# Editing a minibinder against enamine/imine deaminase

The target is enamine/imine deaminase: MPRETITTSEAPSSPLYSQAVRAGNHIYVSGTVGVDISTGKLAGESIQEQTHQALANCETILKAAGSGLNDLVEIGVLLARPEDFAGFNEEYARWFPSDPPARYVAKLGVELPGILISIRATAVTA

The starting minibinder is: SNRFLRRLVREMLGSPPKAWLQFGEFSNEEIEELYELLREEGFSLKEEEREDEEGNEWLVVFASGRFIVNLFIRRAGEDRWIVMIVRVIRQ

All structures and outcomes here are computed predictions rather than measurements, and real binding may differ.

## 1. K18Q

Binder loop residue K18 rests against target S9 and E10 and forms a salt bridge with E10. What happens when glutamine takes its place?

The modelled interface deteriorates sharply, and the starting design remains the baseline. The candidate cannot be placed reliably on the target, so its contacts are unknown. Glutamine is polar but uncharged, making lost attraction to E10 a plausible cause.

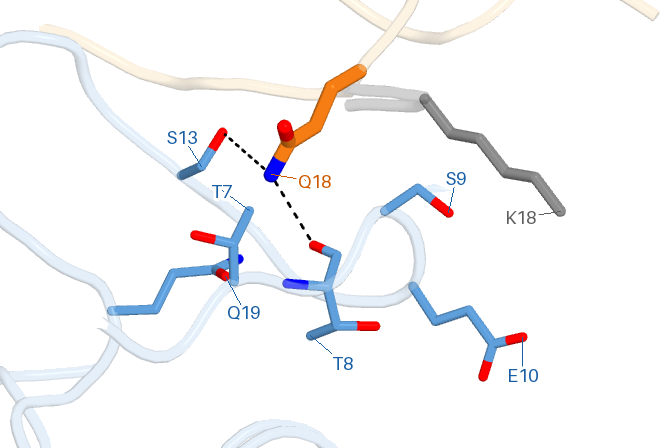
Binder edit K18Q near target S9, E10 and S13, with the old side chain gray, the new one orange and target residues blue. Only one of the repeated predictions is pictured each time, with dashes for its possible hydrogen bonds; the text counts only contacts that most of the models share.

## 2. L21F

In the binder's first strand, L21 touches target P12 while its backbone hydrogen-bonds to target S13 and S14. How does phenylalanine fare here?

It makes a far poorer predicted binder and is dropped. No dependable bound arrangement emerges. The rigid ring may be too bulky for a spot where the two backbones must approach closely.

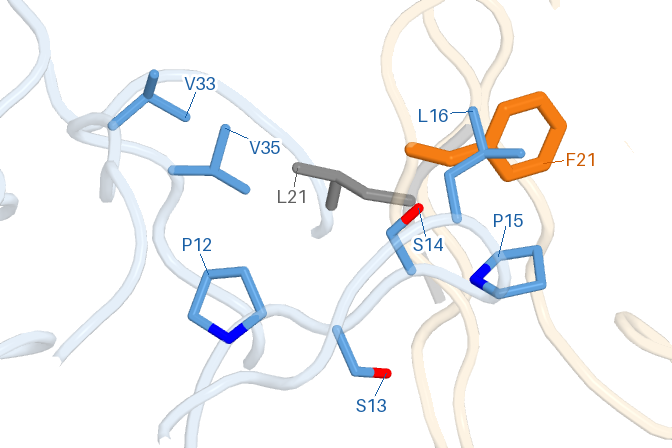
Binder edit L21F among target P12, S13, S14, V33 and V35.

## 3. Q22Y

Next along that strand, binder Q22 lies against target L16. What does a tyrosine do there?

The modelled interface improves greatly, and Q22Y enters the baseline. Y22 contacts target P15 as well as L16, and neighboring binder F23 gains contacts with target L16 and Y17. An aromatic face probably covers the nonpolar proline and leucine better than a flexible amide can.

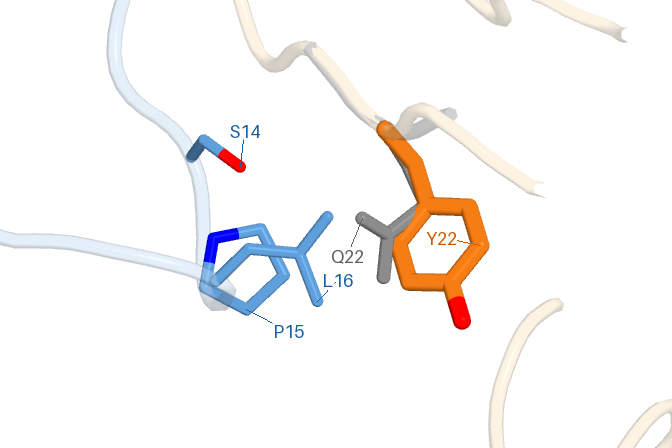
Binder edit Q22Y beside target S14, P15 and L16.

## 4. L21M

Binder L21 now touches target V35 as well as P12, and still bonds through its backbone to target S13 and S14. Does methionine make a difference?

Predicted binding is essentially unchanged, so leucine stays. M21 makes the same contacts and hydrogen bonds. Its flexible hydrophobic chain can presumably adapt to the space in a way that phenylalanine cannot.

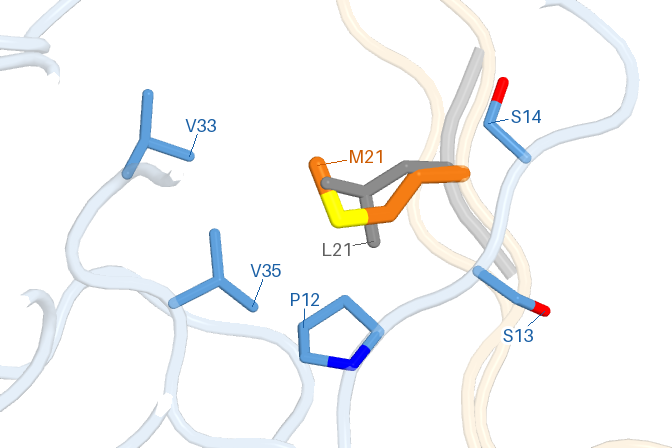
Binder edit L21M with target P12, S13, S14 and V35.

## 5. P17M

In the loop before the binder's first strand, P17 touches target S13. What follows from changing it to methionine?

The candidate is a better predicted binder and becomes the baseline. M17 keeps the S13 contact and extends across target T7, T8 and S9, while the backbone of binder A19 gains a hydrogen bond to S13. Longer reach may explain the benefit, perhaps aided by release of proline's backbone constraint.

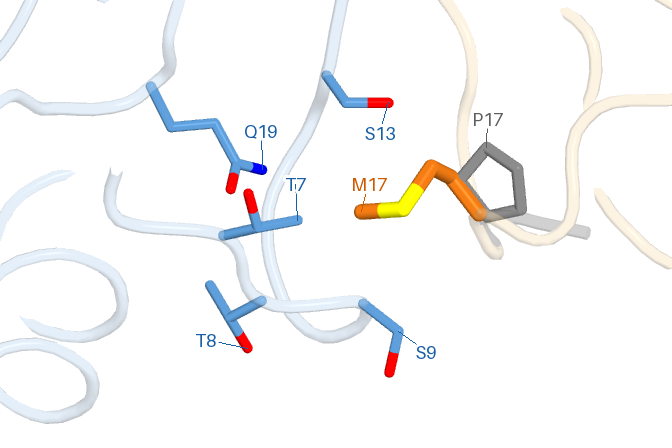
Binder edit P17M alongside target T7, T8, S9 and S13.

## 6. M17L

Binder M17 spans target T7, T8, S9 and S13. How does leucine, another hydrophobic residue, compare?

The edit is expected to hurt, and methionine is retained. L17 reaches only S9 and S13, and the added hydrogen bond from binder A19 disappears. This suggests that methionine's long, unbranched shape matters beyond simply being hydrophobic or replacing proline.

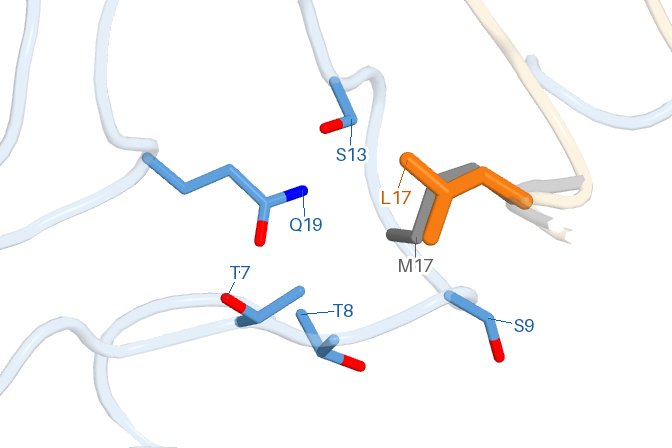
Binder edit M17L near target T7, T8, S9 and S13.

## 7. K18S

Binder K18 still lies against target S9 and pairs its charge with target E10. What if it becomes serine?

The modelled interface deteriorates, so lysine stays. S18 hydrogen-bonds to the backbone of S9 but gives up the packing and the salt bridge. As with glutamine, a neutral polar group seems an inadequate substitute for a long, positive side chain.

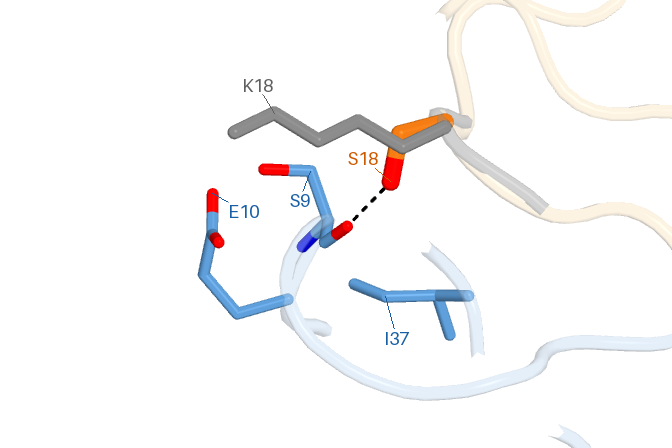
Binder edit K18S with target S9, E10 and I37.

## 8. K18R

What if binder K18, with its contact to target S9 and salt bridge to target E10, becomes arginine?

The candidate is predicted to bind about as well, and the baseline stands. R18 touches both residues and preserves the salt bridge, supporting the idea that positive charge is what counts here.

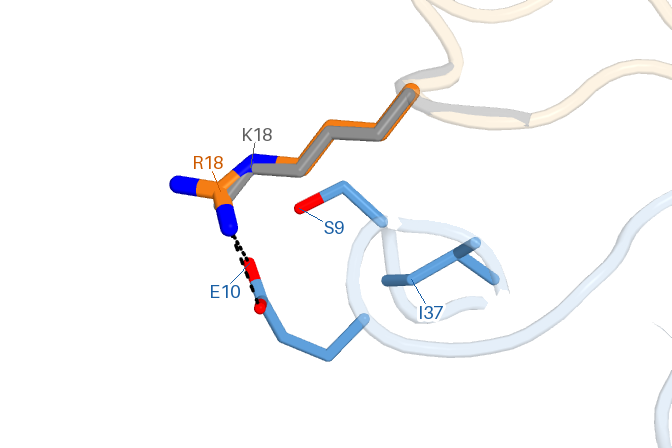
Binder edit K18R beside target S9, E10 and I37.

## 9. I82N

On the binder's fifth strand, I82 makes a hydrophobic contact with target L112. What is the effect of a polar asparagine?

The modelled interface holds level, and the edit is not adopted. N82 trades the L112 contact for a hydrogen bond to the backbone of target E111, while binder F23 loses touch with target L16. The gain and losses may roughly cancel.

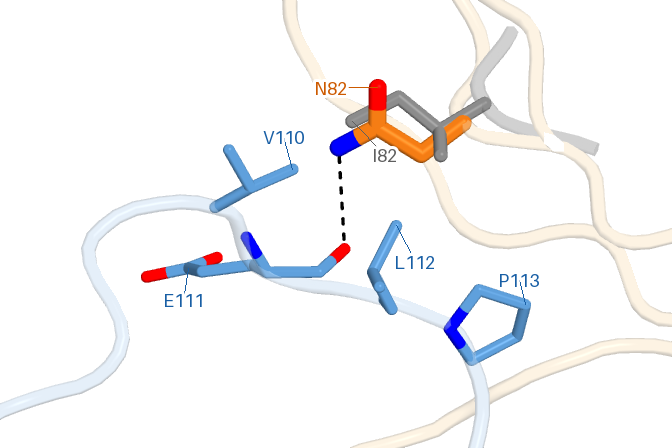
Binder edit I82N near target V110, E111, L112 and P113.

## 10. F72Y

F72, on the binder's fourth strand, sits against target P113. What comes of adding a hydroxyl to make tyrosine?

This edit is expected to help and is carried forward. Y72 retains P113, touches target L42 and hydrogen-bonds to its backbone. Binder M84 also gains contact with L42. The hydroxyl likely anchors the ring to an available backbone group without sacrificing its packing.

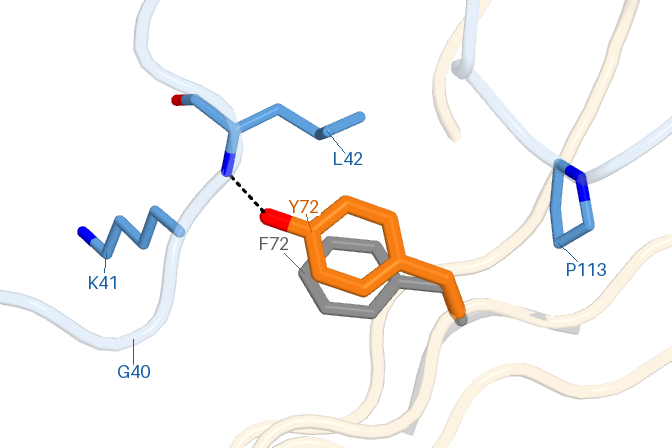
Binder edit F72Y among target G40, K41, L42 and P113.

## 11. K18R

With Y72 in the baseline, binder K18 still touches target S9 and forms its salt bridge with target E10. How does arginine fare in this setting?

Predicted binding again changes little, and lysine is kept. R18 holds the salt bridge and rests against target S9 and I37. Binder M17, F23 and V88 lose contacts with target S9, L16 and G40, respectively, at no evident net cost. Retaining the charge appears to matter more.

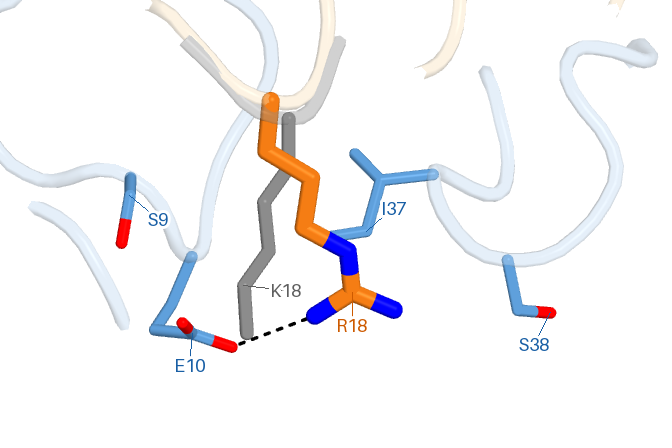
Binder edit K18R with target S9, E10, I37 and S38.

## 12. L21M

In this baseline, binder L21 touches target P12 and keeps its backbone bonds to target S13 and S14. What does methionine do now?

The modelled interface neither improves nor deteriorates appreciably, leaving leucine in place. M21 preserves those interactions and adds target V33 and V35, while binder V88 picks up target T39. The extra contacts bring no clear benefit, possibly because restraining a flexible side chain has a cost.

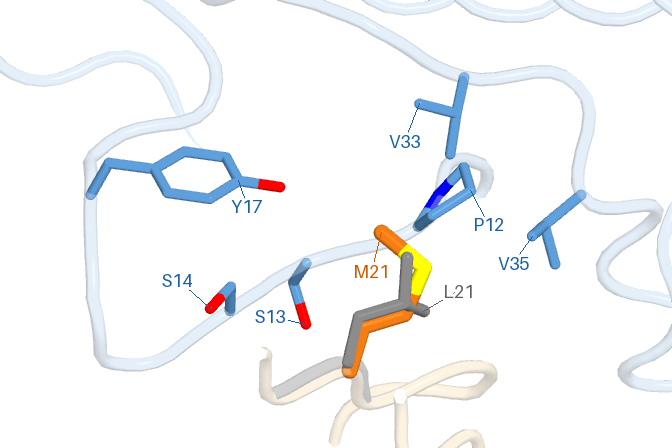
Binder edit L21M near target P12, S13, S14, V33 and V35.

## 13. V86I

Binder V86, in the fifth strand, lies over target G40. Does the slightly larger isoleucine change anything?

The edit is expected to be neutral and is set aside. I86 touches target V35 as well as G40, but binder M84 loses its own contact with V35. Packing seems merely to pass from one binder residue to another.

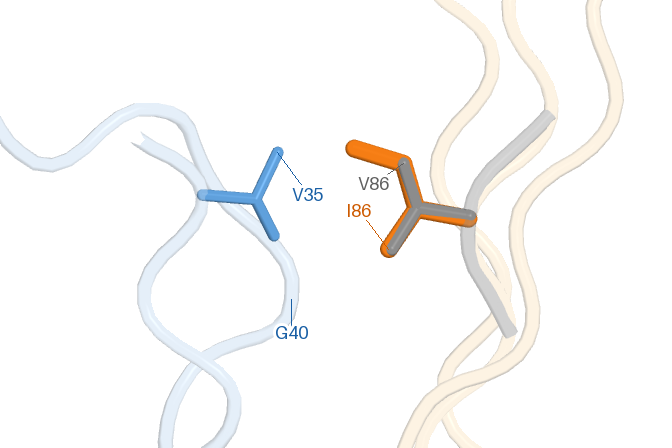
Binder edit V86I beside target V35 and G40.

## 14. I82W

On the same strand, binder I82 rests against target L112. What happens with tryptophan?

The result is a much poorer predicted binder, so isoleucine remains. W82 meets target V110 and E111 instead of L112. Binder V88 gains contact with target T39, but binder N70 and Y72 lose their hydrogen bonds to target T39 and L42, respectively, and binder F23 leaves target L16. Since the small asparagine is tolerated, the large ring probably shifts the binder enough to disturb interactions elsewhere.

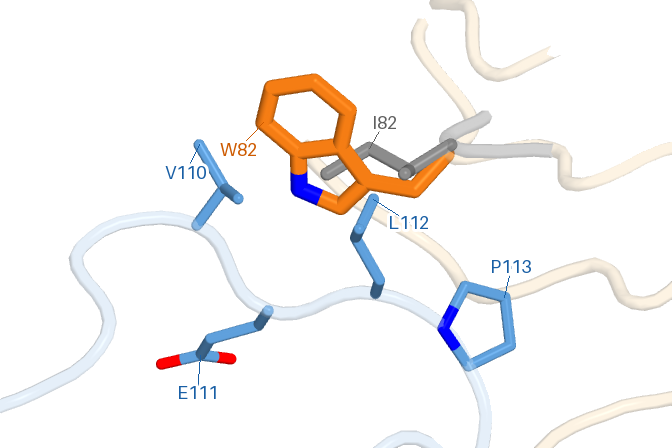
Binder edit I82W with target V110, E111, L112 and P113.

## 15. R74H

R74, in the binder's fourth strand, lies along target E111 and P113 and forms a salt bridge with E111. How does histidine compare?

The modelled interface deteriorates, and arginine stays. H74 still touches both residues, but a hydrogen bond to E111 replaces the salt bridge. Histidine is shorter and mostly uncharged at neutral pH, so it likely complements the glutamate less well.

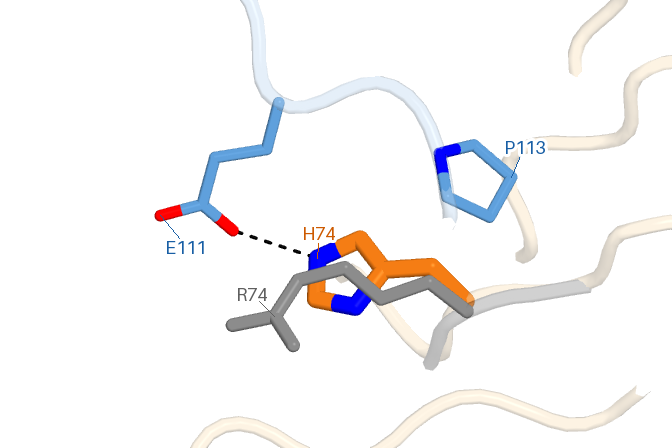
Binder edit R74H next to target E111 and P113.

## 16. A19I

In the first strand, binder A19 touches target I37, and its backbone hydrogen-bonds to target S13. What does isoleucine bring?

The edit is expected to hurt badly and is discarded. I19 keeps those interactions and adds target P12 and V35, while binder F23 loses target L16. That loss also occurs in neutral candidates, so the contacts do not explain the result. A branched side chain might strain the close fit between the backbones.

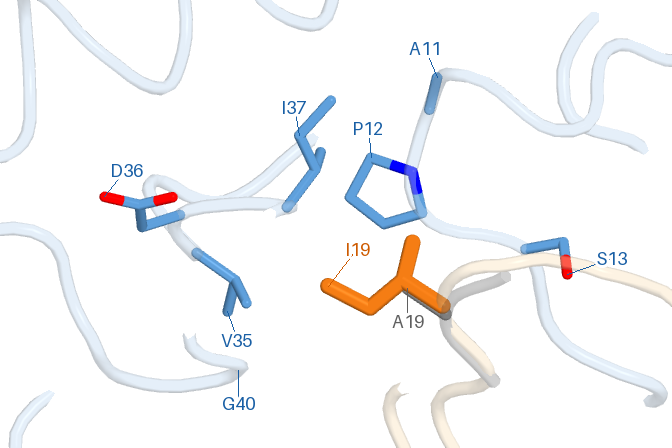
Binder edit A19I among target P12, S13, V35 and I37.

## 17. N70D

From the fourth strand, binder N70 hydrogen-bonds to the backbone of target T39 and G40. What if it becomes aspartate, similar in shape but negatively charged?

The modelled interface deteriorates severely, and asparagine is retained. D70 forms a salt bridge with target K41 in place of the backbone bonds. Binder F62 loses contact with K41, and binder Y72 loses both its packing and its hydrogen bond with target L42. Unlike asparagine, charged aspartate cannot donate hydrogen bonds to backbone carbonyls, which may unsettle this whole patch.

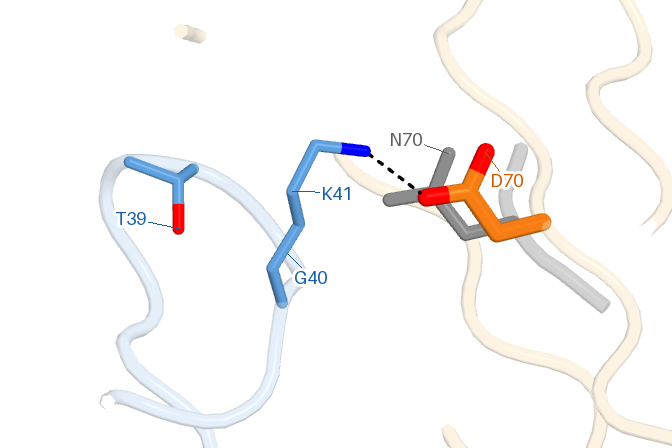
Binder edit N70D beside target T39, G40 and K41.

## 18. D52Q

D52, on the binder's second strand, forms a salt bridge with target R81. What is the effect of glutamine?

Predicted binding stays about the same, and the baseline is unchanged. Q52 has no consistent target partner, and binder W58 loses target P113 and G114. Meanwhile, binder F23 gains target I115 and binder L59 gains target K41. Binder E54 moves away from the like-charged target E83, but binder E51 approaches target E45. These changes may offset one another, suggesting that this salt bridge is dispensable.

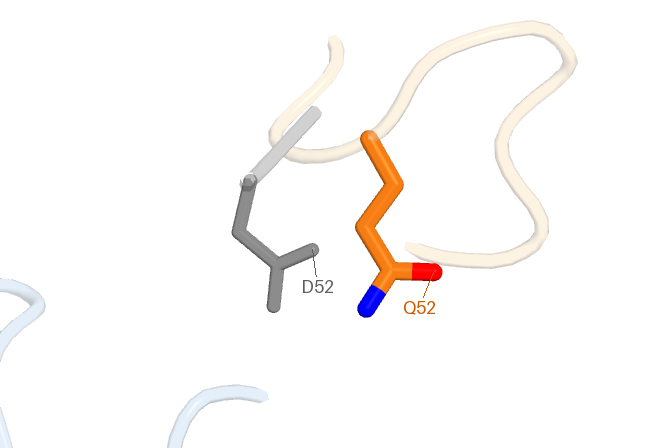
Binder edit D52Q, with the old binder overlaid on the new pose and no target residue near enough to draw.

## The resulting design

The best design carries Q22Y, P17M and F72Y. It is a far better predicted binder than the starting design, and its interface is modelled with confidence.

Its sequence is: SNRFLRRLVREMLGSPMKAWLYFGEFSNEEIEELYELLREEGFSLKEEEREDEEGNEWLVVFASGRFIVNLYIRRAGEDRWIVMIVRVIRQ

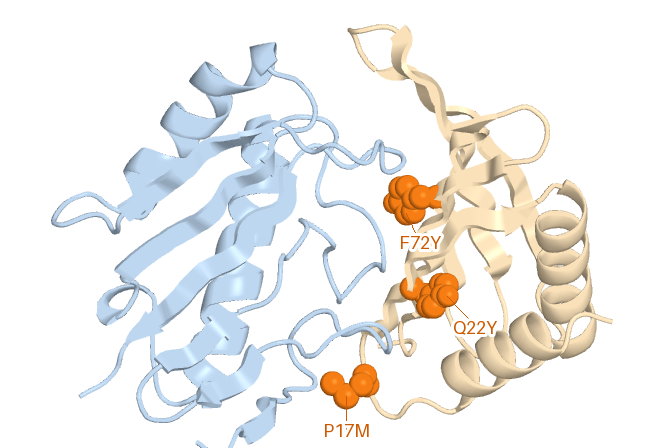
The whole final complex, with the target pale blue, the binder pale orange and the side chains changed by P17M, Q22Y and F72Y as orange spheres.

## What does this target want from a binder?

The predictions favor a binder strand that hydrogen-bonds through the backbone of A19 and L21 to the target loop at S13 and S14. Side chains there apparently need to fit closely: small alanine at binder position 19, and leucine or methionine at 21. On either side, they favor a long methionine at 17 reaching toward target T7 and S9, lysine or arginine at 18 facing target E10, and tyrosine at 22 covering target P15 and L16, the edit with the largest predicted benefit.

Across the sheet, they favor side chains that hydrogen-bond to the target's backbone, with binder N70 meeting target T39 and G40 and binder Y72 meeting target L42. Binder R74 supplies a positive charge for target E111. Binder positions 52 and 86 look more forgiving, and 82 accepts isoleucine or asparagine.

The predictions argue against removing the charge at binder positions 18 or 74, shortening methionine 17 to leucine, adding bulk at 19, placing large rings at 21 or 82, or putting an acid at 70. Extra contacts or a new salt bridge do not ensure better predicted binding: each favored edit adds packing while preserving the hydrogen bonds already in place.